# Designing a minibinder against pilus assembly protein HicB

The target is pilus assembly protein HicB from Verrucomicrobiae.

Target sequence: MKARTEIEAIASRYLKWVRWSEEDECYVGSIPDLCGDCCHGDDEALVYAKLVSIAEDLVADFLEKGQLPRISARLQVAEPV

Starting binder sequence: SAEEVMRRFEEVLEELRRLSGGNPSSLYREAEQVYREFKADPDENLLLYEIRVENFEFKAARRREARRQ

Predicted structure:
Amino acid sequence: MKARTEIEAIASRYLKWVRWSEEDECYVGSIPDLCGDCCHGDDEALVYAKLVSIAEDLVADFLEKGQLPRISARLQVAEPV
Amino acid sequence: SAEEVMRRFEEVLEELRRLSGGNPSSLYREAEQVYREFKADPDENLLLYEIRVENFEFKAARRREARRQ
Repeated sequence: MKARTEIEAIASRYLKWVRWSEEDECYVGSIPDLCGDCCHGDDEALVYAKLVSIAEDLVADFLEKGQLPRISARLQVAEPV
Repeated sequence: SAEEVMRRFEEVLEELRRLSGGNPSSLYREAEQVYREFKADPDENLLLYEIRVENFEFKAARRREARRQ
């Protein structure tokens, strides 16, 4: 079992992002390299906190199996529409 | 358990199919692909797929609520 600080450090490297979803009428949180869309809520900051927790849980699980996903997602700056 | 996650995926896929009105939505197609990945080795990444099915269930519930309005 890995120390919690190591899990947190690894989990912090995965891109996490929060967006408003018109279809879901709430904020949706996503971790593209781990789980994709995986949480939601009406408070943007709380959704990000949920993403941090989910990332840590998944990293802990993947590390137990020796199967840590590759970090490949990156922020892409979109042109204004 | 893997068996419960499979049941949850099958139920949500049926609901998403019903909600799409005949032609599969992009959400339905995404959920179907994810379920196919899960079925290949249901016990290996159970936590991941519990998280994923819960998200699909949420999105289905929101679409069901929107149709009632």

All structures and binding effects described here are computed, and however plausible they look, none has been measured.

## Round 1: L47F + R62L

L47F + R62L is predicted to weaken binding relative to the starting design. Both positions lie in the binder's third helix. F47 meets the same target residues as the leucine, D57, L58 and D61, so its ring reaches nothing new. L62 still touches target D24 but cannot make arginine's hydrogen bond to that residue's backbone, a plausible cost. The starting design remains the running best.

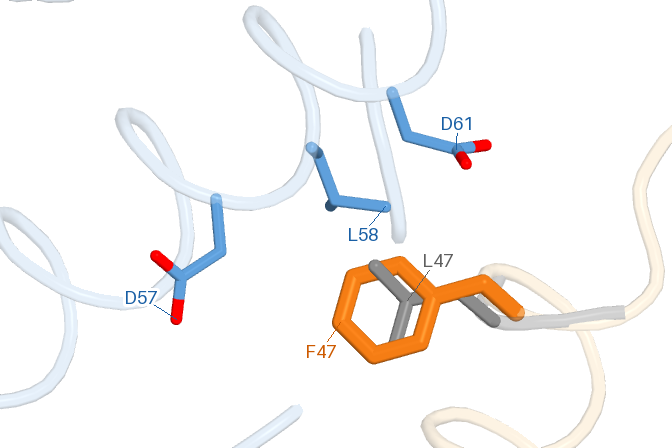
L47F beside target D57, L58 and D61, with the old side chain in gray, the new one in orange and target residues in blue. Dashes in these pictures mark polar contacts in a single prediction; the discussion ignores those that don't recur across predictions.

## Round 2: L47V + L48K

With L47V + L48K, the binder is less likely to bind, by the model. The shorter V47 no longer reaches target D57, while K48 trades target L58 for L34 and keeps C35. Binder R52 gains a hydrogen bond to the backbone of target D37, but this probably cannot offset thinner packing and a charge among nonpolar residues. Both changes are dropped.

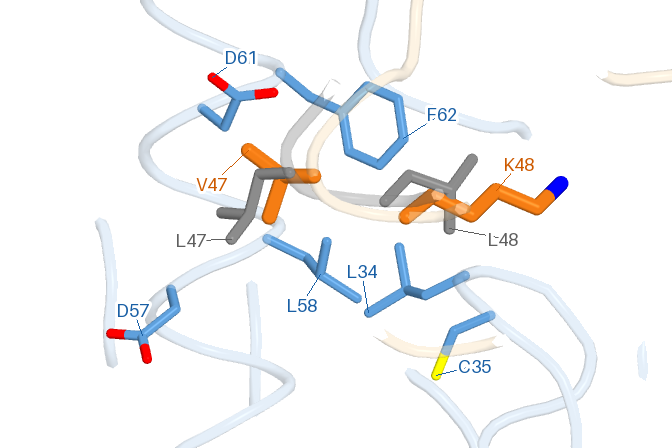
L48K and L47V with target L34, C35, D57, L58, D61 and F62.

## Round 3: E44M + L48G + I51R + F58Y

This combination is predicted to be harmful. In the binder loop before the third helix, M44 keeps a backbone hydrogen bond to target K65 but loses target Q67. G48 hardly reaches the target, R51 exchanges target L58 for I54, and Y58 lets go of target D24. Binder L47 also slips off target D57 and L58. Despite new contacts from binder D43 and N45, the loss of nonpolar cover over target L58 may be decisive. Nothing is kept.

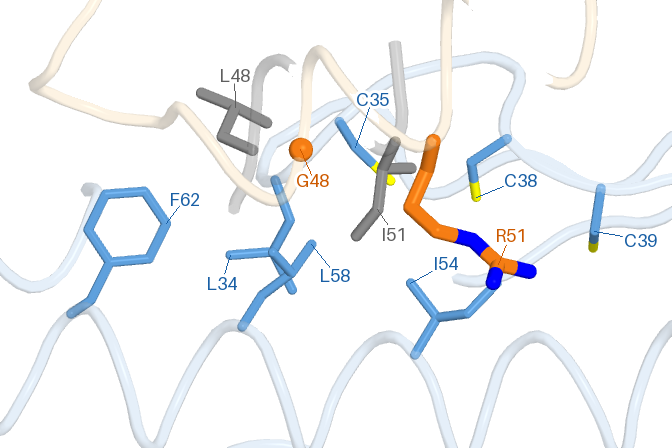
I51R and L48G with target L34, C35, C38, C39, I54, L58 and F62.

## Round 4: L47M + F58M

The model makes L47M + F58M less likely to bind. M47 preserves the leucine's partners, whereas M58 keeps target H40 and gives up D24 and C26. Binder R62 now touches target C26, and binder N55 bonds to the backbone of target C39. These mixed gains and losses do not clearly explain the result. The starting design stands.

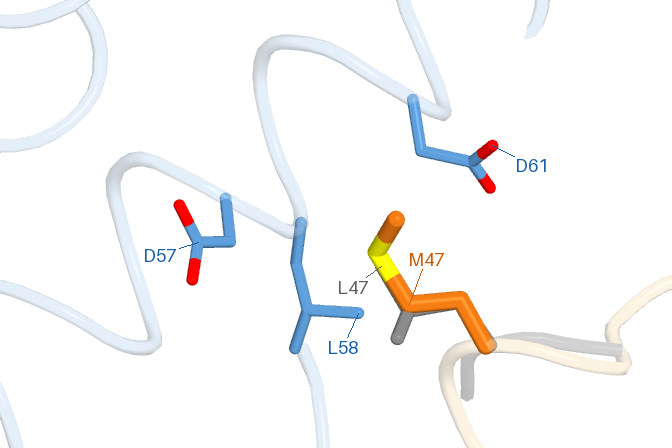
L47M against target D57, L58 and D61.

## Round 5: N55F + K59R

N55F + K59R is predicted to strengthen binding. In the binder's third helix, N55 touched target D37 and C38 and hydrogen-bonded to the D37 backbone. Phenylalanine gives up that bond but extends the contact to target V28, C39 and H40, all in strands. R59 keeps the salt bridge to target D24, loses the one to D37, and avoids the lysine's close approach to the positive target R19.

A flat ring covering the strand surface is a likely source of the gain, though relief of repulsion could contribute. This variant becomes the running best.

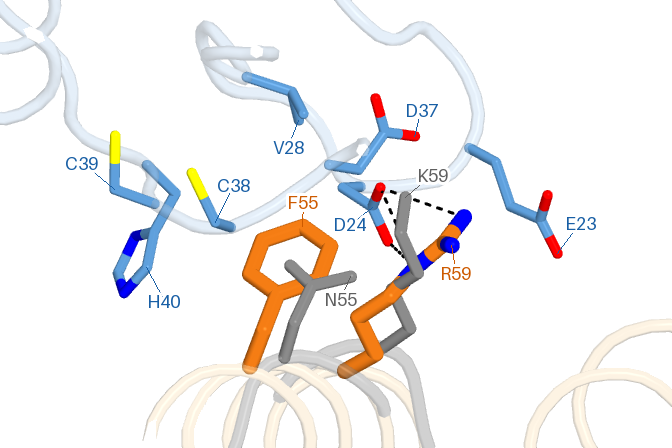
N55F and K59R with target E23, D24, V28, D37, C38, C39 and H40.

## Round 6: L47V + R52N

Weaker binding is predicted for L47V + R52N. Valine again falls short of target D57. Binder R52 lay against target C35 and hydrogen-bonded to its backbone, and the shorter asparagine only grazes the area. Binder E44 also loses its bond to target Q67, and binder F58 leaves target D24. Reach seems to matter at both changed positions, and neither change is kept.

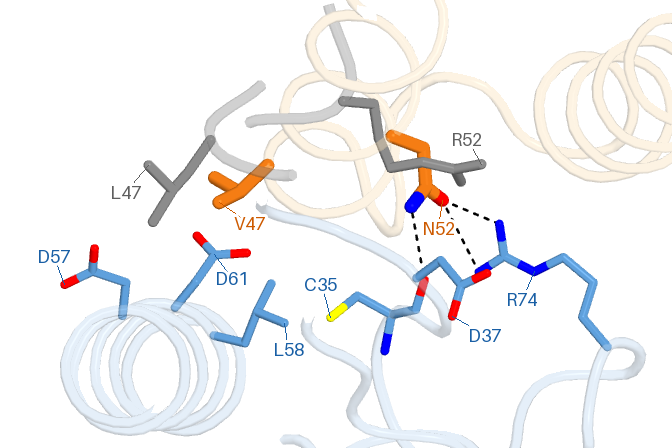
L47V and R52N with target C35, D37, D57, L58, D61 and R74.

## Round 7: E44M + L48V

E44M + L48V is predicted to be harmful. M44 has no lasting contact, so the hydrogen bonds to target K65 and Q67 disappear. V48 stays on target C35 and shifts from target L58 to F62, while binder N45 picks up target D61 and F62. Loosening the loop's polar attachment is a plausible cause, and the running best is unchanged.

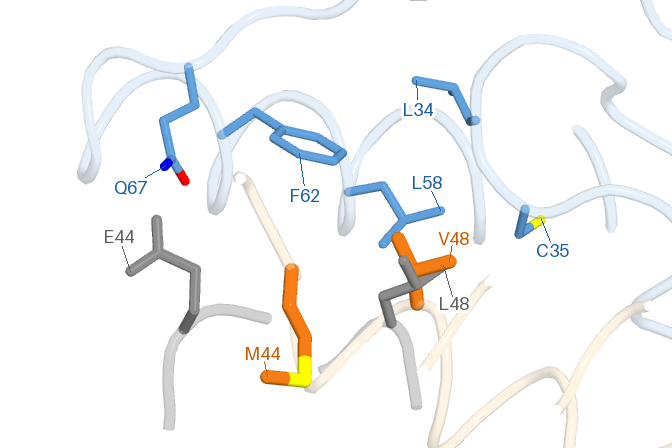
L48V and E44M with target L34, C35, L58, F62 and Q67.

## Round 8: L47I + I51M + F55L + R63L

By the model, this variant is far less likely to bind. It cannot be placed reliably on the target, so only the old contacts offer clues. Binder L47 and I51 covered target L58, F55 covered the strands, and R63 formed salt bridges with target E23 and D24. Reshaping the nonpolar face while removing a complementary charge may disturb too much at once. The set is discarded.

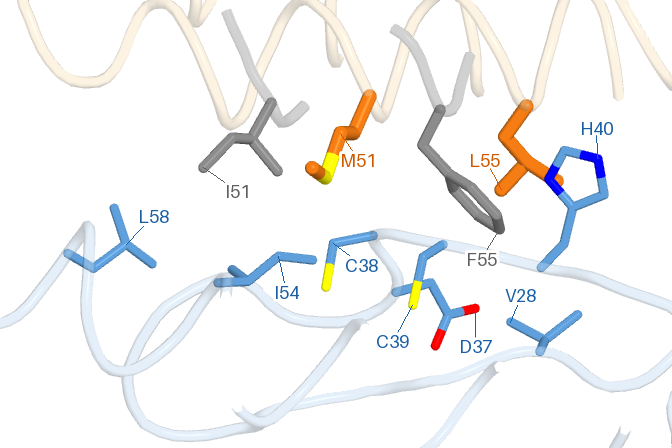
F55L and I51M with target V28, D37, C38, C39, H40, I54 and L58.

## Round 9: F55W + F58V

F55W + F58V is predicted to weaken binding. The larger W55 reaches the same target residues as phenylalanine. V58 retains only target H40, and binder R62 shifts its packing from target D24 to C26 and H40. Tryptophan may add bulk without improving the fit, but its effect cannot be separated from the valine's. Neither is carried forward.

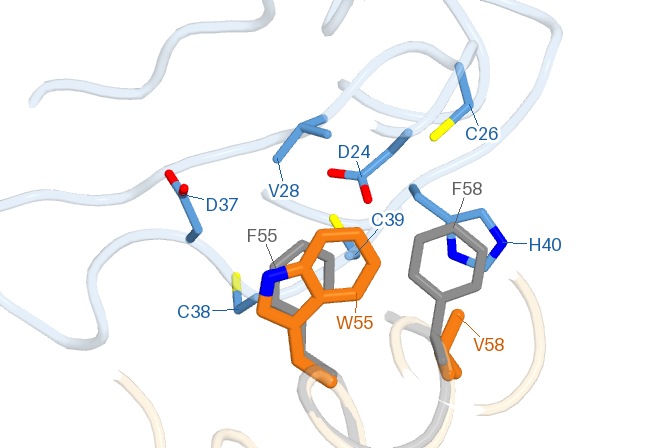
F55W and F58V with target D24, C26, V28, D37, C38, C39 and H40.

## Round 10: L47P + F58W + R59Y + R63K

These changes are predicted to be very harmful. P47 touches only target D61, and proline, lacking a backbone NH, may distort the binder helix. W58 gains a hydrogen bond to target H40, but Y59 and K63 both lose their predecessors' salt bridges to target D24. Binder E44 also releases target Q67, and binder L48 releases target L58. Damage at both ends of the interface probably explains the size of the drop. The round 5 design stays.

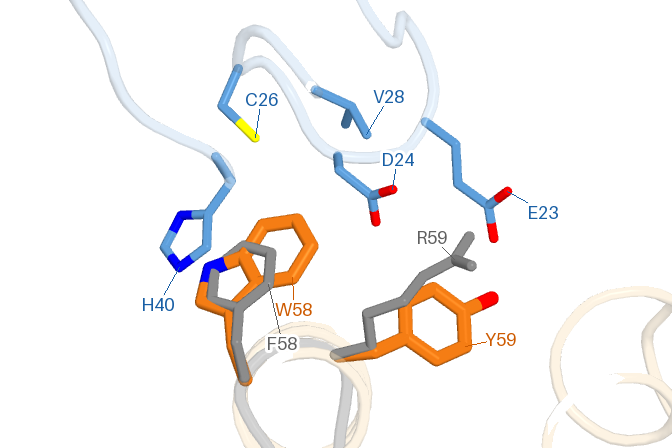
F58W and R59Y with target E23, D24, C26, V28 and H40.

## Round 11: E44M + L47D + R52F + R62F

Much weaker binding is predicted here, and the model finds no dependable arrangement for the complex. D47 would put a negative charge where leucine lay beside target D57 and D61, inviting repulsion. The phenylalanines cannot reproduce the arginines' hydrogen bonds to the backbone of target C35 and D24, and methionine lacks glutamate's polar tip. Any of these could contribute, and all are dropped.

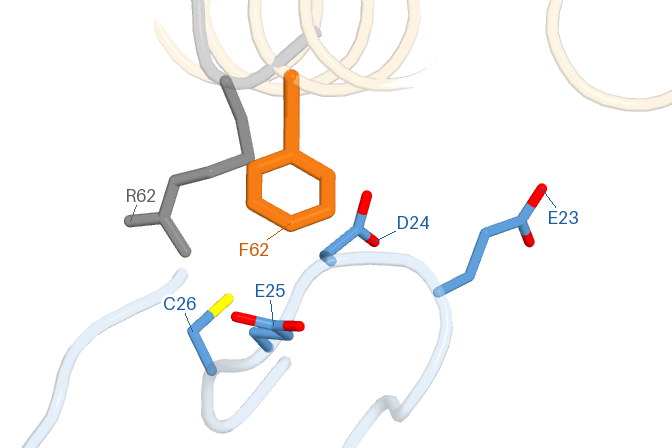
R62F near target E23, D24, E25 and C26.

## Round 12: F55Y + R62N

F55Y + R62N leaves the binder less likely to bind, by the model. Y55 keeps the ring's contacts except target H40. N62 loses the hydrogen bond to the backbone of target D24 and scarcely reaches that loop. Binder F58 also parts from target D24 and C26, and binder L48 from target L58. New contacts from binder S26, I51 and R52 apparently do not compensate, so the running best holds.

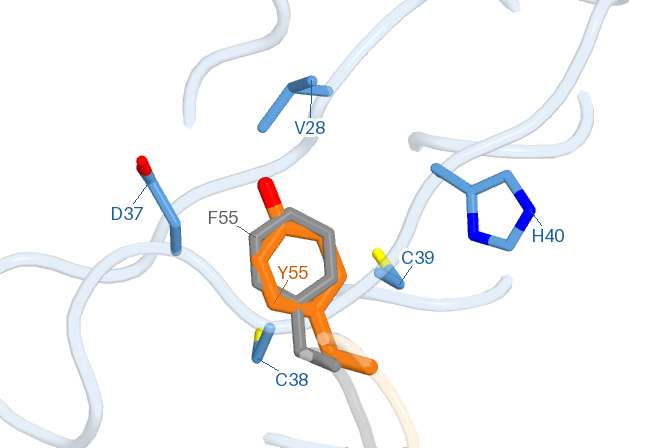
F55Y over target V28, D37, C38, C39 and H40.

## Round 13: E44W + R62Y

E44W + R62Y is predicted to weaken binding sharply, and no trustworthy bound structure emerges. Binder E44 bonded to target K65 and Q67, and binder R62 to the backbone of target D24. Bulky rings may fit poorly at these polar attachment points, which lie at opposite ends of the interface. Both changes are rejected.

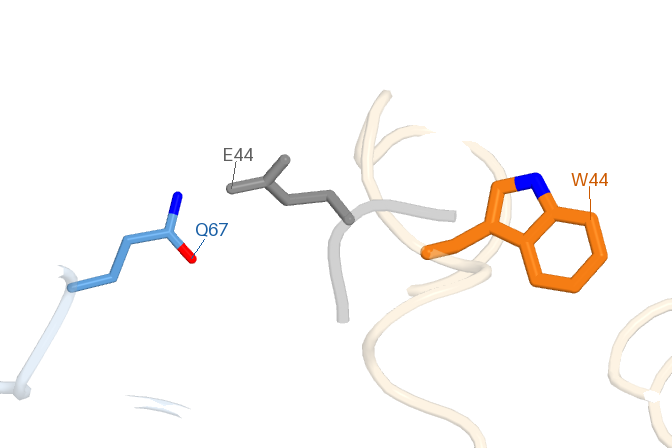
E44W near target Q67, with the variant laid onto the earlier design's pose.

## Round 14: F55Y + F58G

F55Y + F58G is predicted to be helpful. Y55 covers target V28, D37, C38 and C39, as in round 12, while G58 gives up nearly all of the phenylalanine's contact. The surroundings rearrange. Binder R62 packs against target C26 instead of D24, bonds to the backbone of target D24 and E25, and forms a salt bridge with target D42. Binder E30 and R52 engage target D37 and I51 reaches target I54, although binder L48 and R63 lose some packing.

Removing the side chain at binder position 58 may give R62 room to settle. Methionine and valine there came in variants predicted to be weaker, so merely shrinking it seems insufficient. The pair is carried forward as the running best.

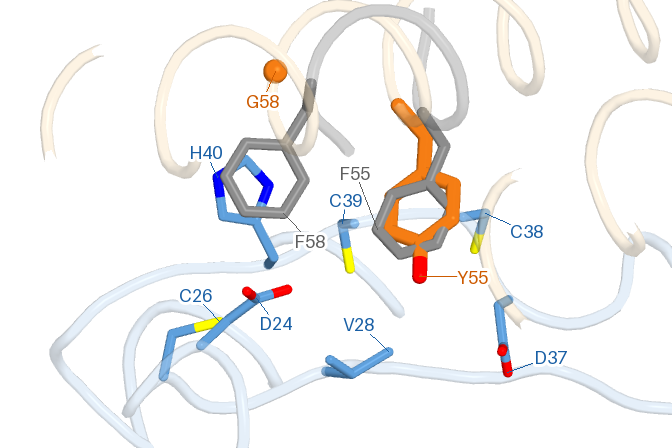
F55Y and F58G with target D24, C26, V28, D37, C38, C39 and H40.

## Round 15: I51T + A66R

I51T + A66R is predicted to be harmless, with no clear gain. The smaller, more polar T51 keeps target I54 but loses L58. Farther along the binder helix, where alanine made no steady contact, R66 bonds to the backbone of target E23 and rests against D24. A loss and a gain may cancel, or both may be minor. The round 14 design is retained.

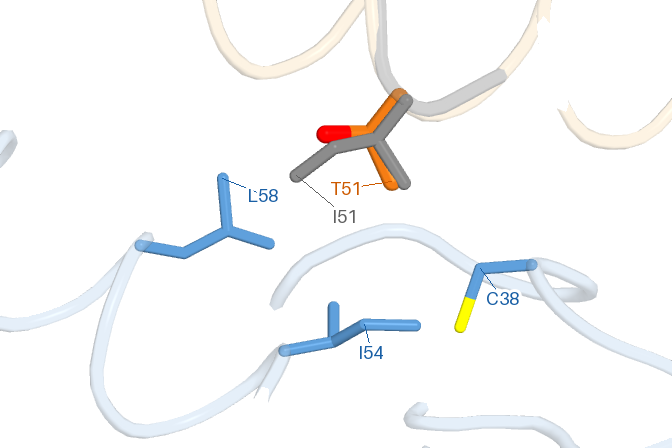
I51T with target C38, I54 and L58.

## Round 16: Y55W + R59K

The prediction for Y55W + R59K is weaker binding. W55 adds target H40 to the ring's partners, K59 preserves the salt bridge to target D24, and binder E30 leaves target D37. These contacts offer little explanation, although tryptophan at binder position 55 also accompanied a predicted decline in round 9. The running best keeps Y55 and R59.

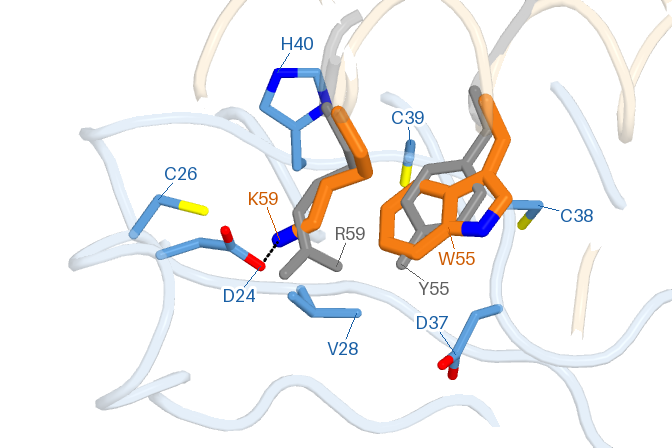
Y55W and R59K with target D24, C26, V28, D37, C38, C39 and H40.

## Round 17: L48M + R62E

L48M + R62E is predicted to be harmful. M48 restores contact with target C35 and L58, which the leucine now only brushes. E62, however, forfeits the hydrogen bonds to the backbone of target D24 and E25, the packing against C26 and the salt bridge to D42. Reversing the charge beside this acidic patch is the likelier cause. Neither change is adopted.

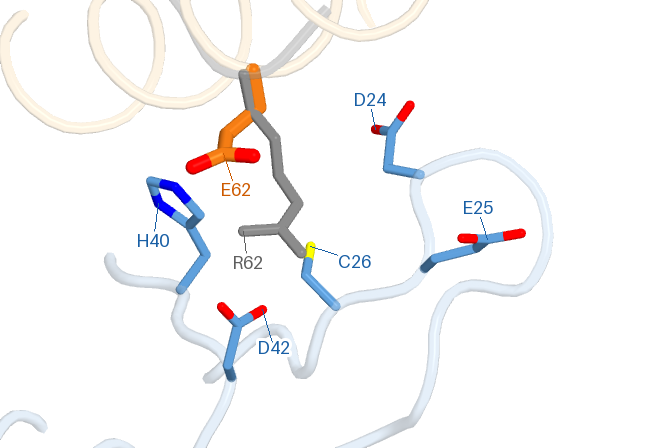
R62E with target D24, E25, C26, H40 and D42.

## Round 18: E11A + L48V

With E11A + L48V, the design is about as likely to bind as before, by the model. Position 11, in the binder's first helix, has no steady target contact with either side chain. V48 settles against target C35 and F62. Its tolerance here suggests that E44M was the costlier change in round 7, although the surrounding design differs. The running best stays as it is.

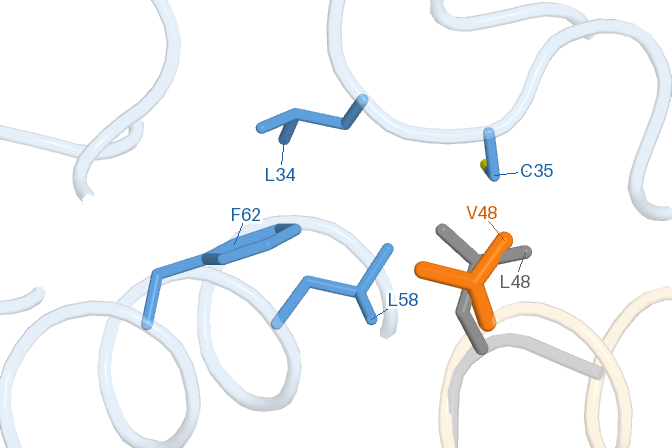
L48V with target L34, C35, L58 and F62.

## Round 19: S25D + L46E + Y55F + A66R

Together, these changes are predicted to strengthen binding. Binder D25, in a loop, comes close to the like charge of target E23, and position 46 remains out of contact. F55 covers the same target residues as tyrosine. R66 bonds to the backbone of target E23 and both packs against target D24 and forms a salt bridge with it.

R66 offers the clearest explanation, now without I51T alongside it, but no variant tests it alone. All four changes enter the running best.

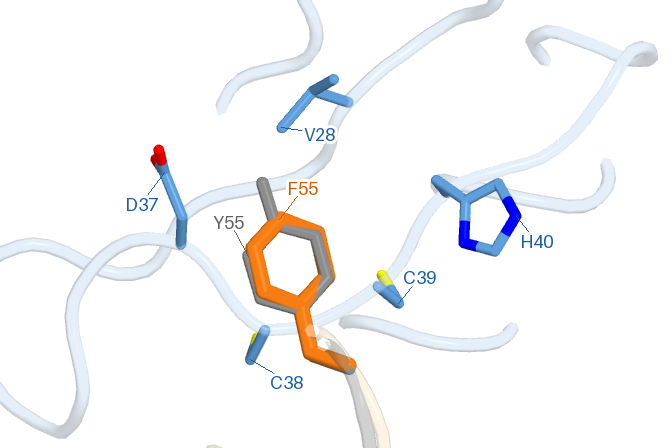
Y55F over target V28, D37, C38, C39 and H40.

## The final design

The round 19 design is the best overall. Carrying S25D + L46E + N55F + F58G + K59R + A66R, it is far more likely to bind than the starting design, by the model, and its interface is predicted with confidence.

Final sequence: SAEEVMRRFEEVLEELRRLSGGNPDSLYREAEQVYREFKADPDENELLYEIRVEFFEGRAARRRERRRQ

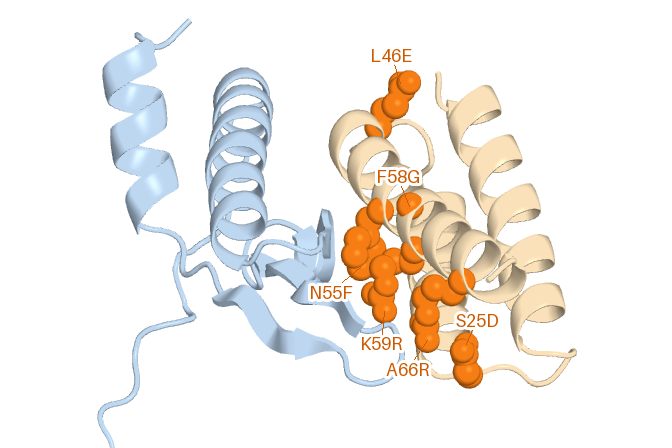
The final complex, with the target in pale blue, the binder in pale orange and side chains that differ from the start as orange spheres.

## What the predictions favor for this target

The predictions favor a binder helix with a nonpolar stretch followed by a positively charged one. Binder L47 and I51 cover the target helix around L58. Every variant replacing L47 fares worse, though always alongside other changes, while position 48 can accept valine. Over target V28 and D37 to C39, binder position 55 favors phenylalanine or tyrosine, and tryptophan brings no predicted benefit. The best designs pair that ring with glycine at binder position 58.

Arginine suits the target's acidic residues and exposed backbone. Binder R52 bonds to the backbone of target C35 and D37, while binder R59, R62, R63 and R66 gather around target E23, D24, E25 and D42. R62 has the most consistent support, since every variant replacing it is predicted to bind less well. At the other end, the predictions favor keeping binder E44, whose backbone bonds to target K65.

The changes to avoid are those that recur in, or plausibly explain, the predicted losses: proline or a negative charge at binder position 47, methionine or tryptophan at 44, and any loss of arginine's reach and charge at 62.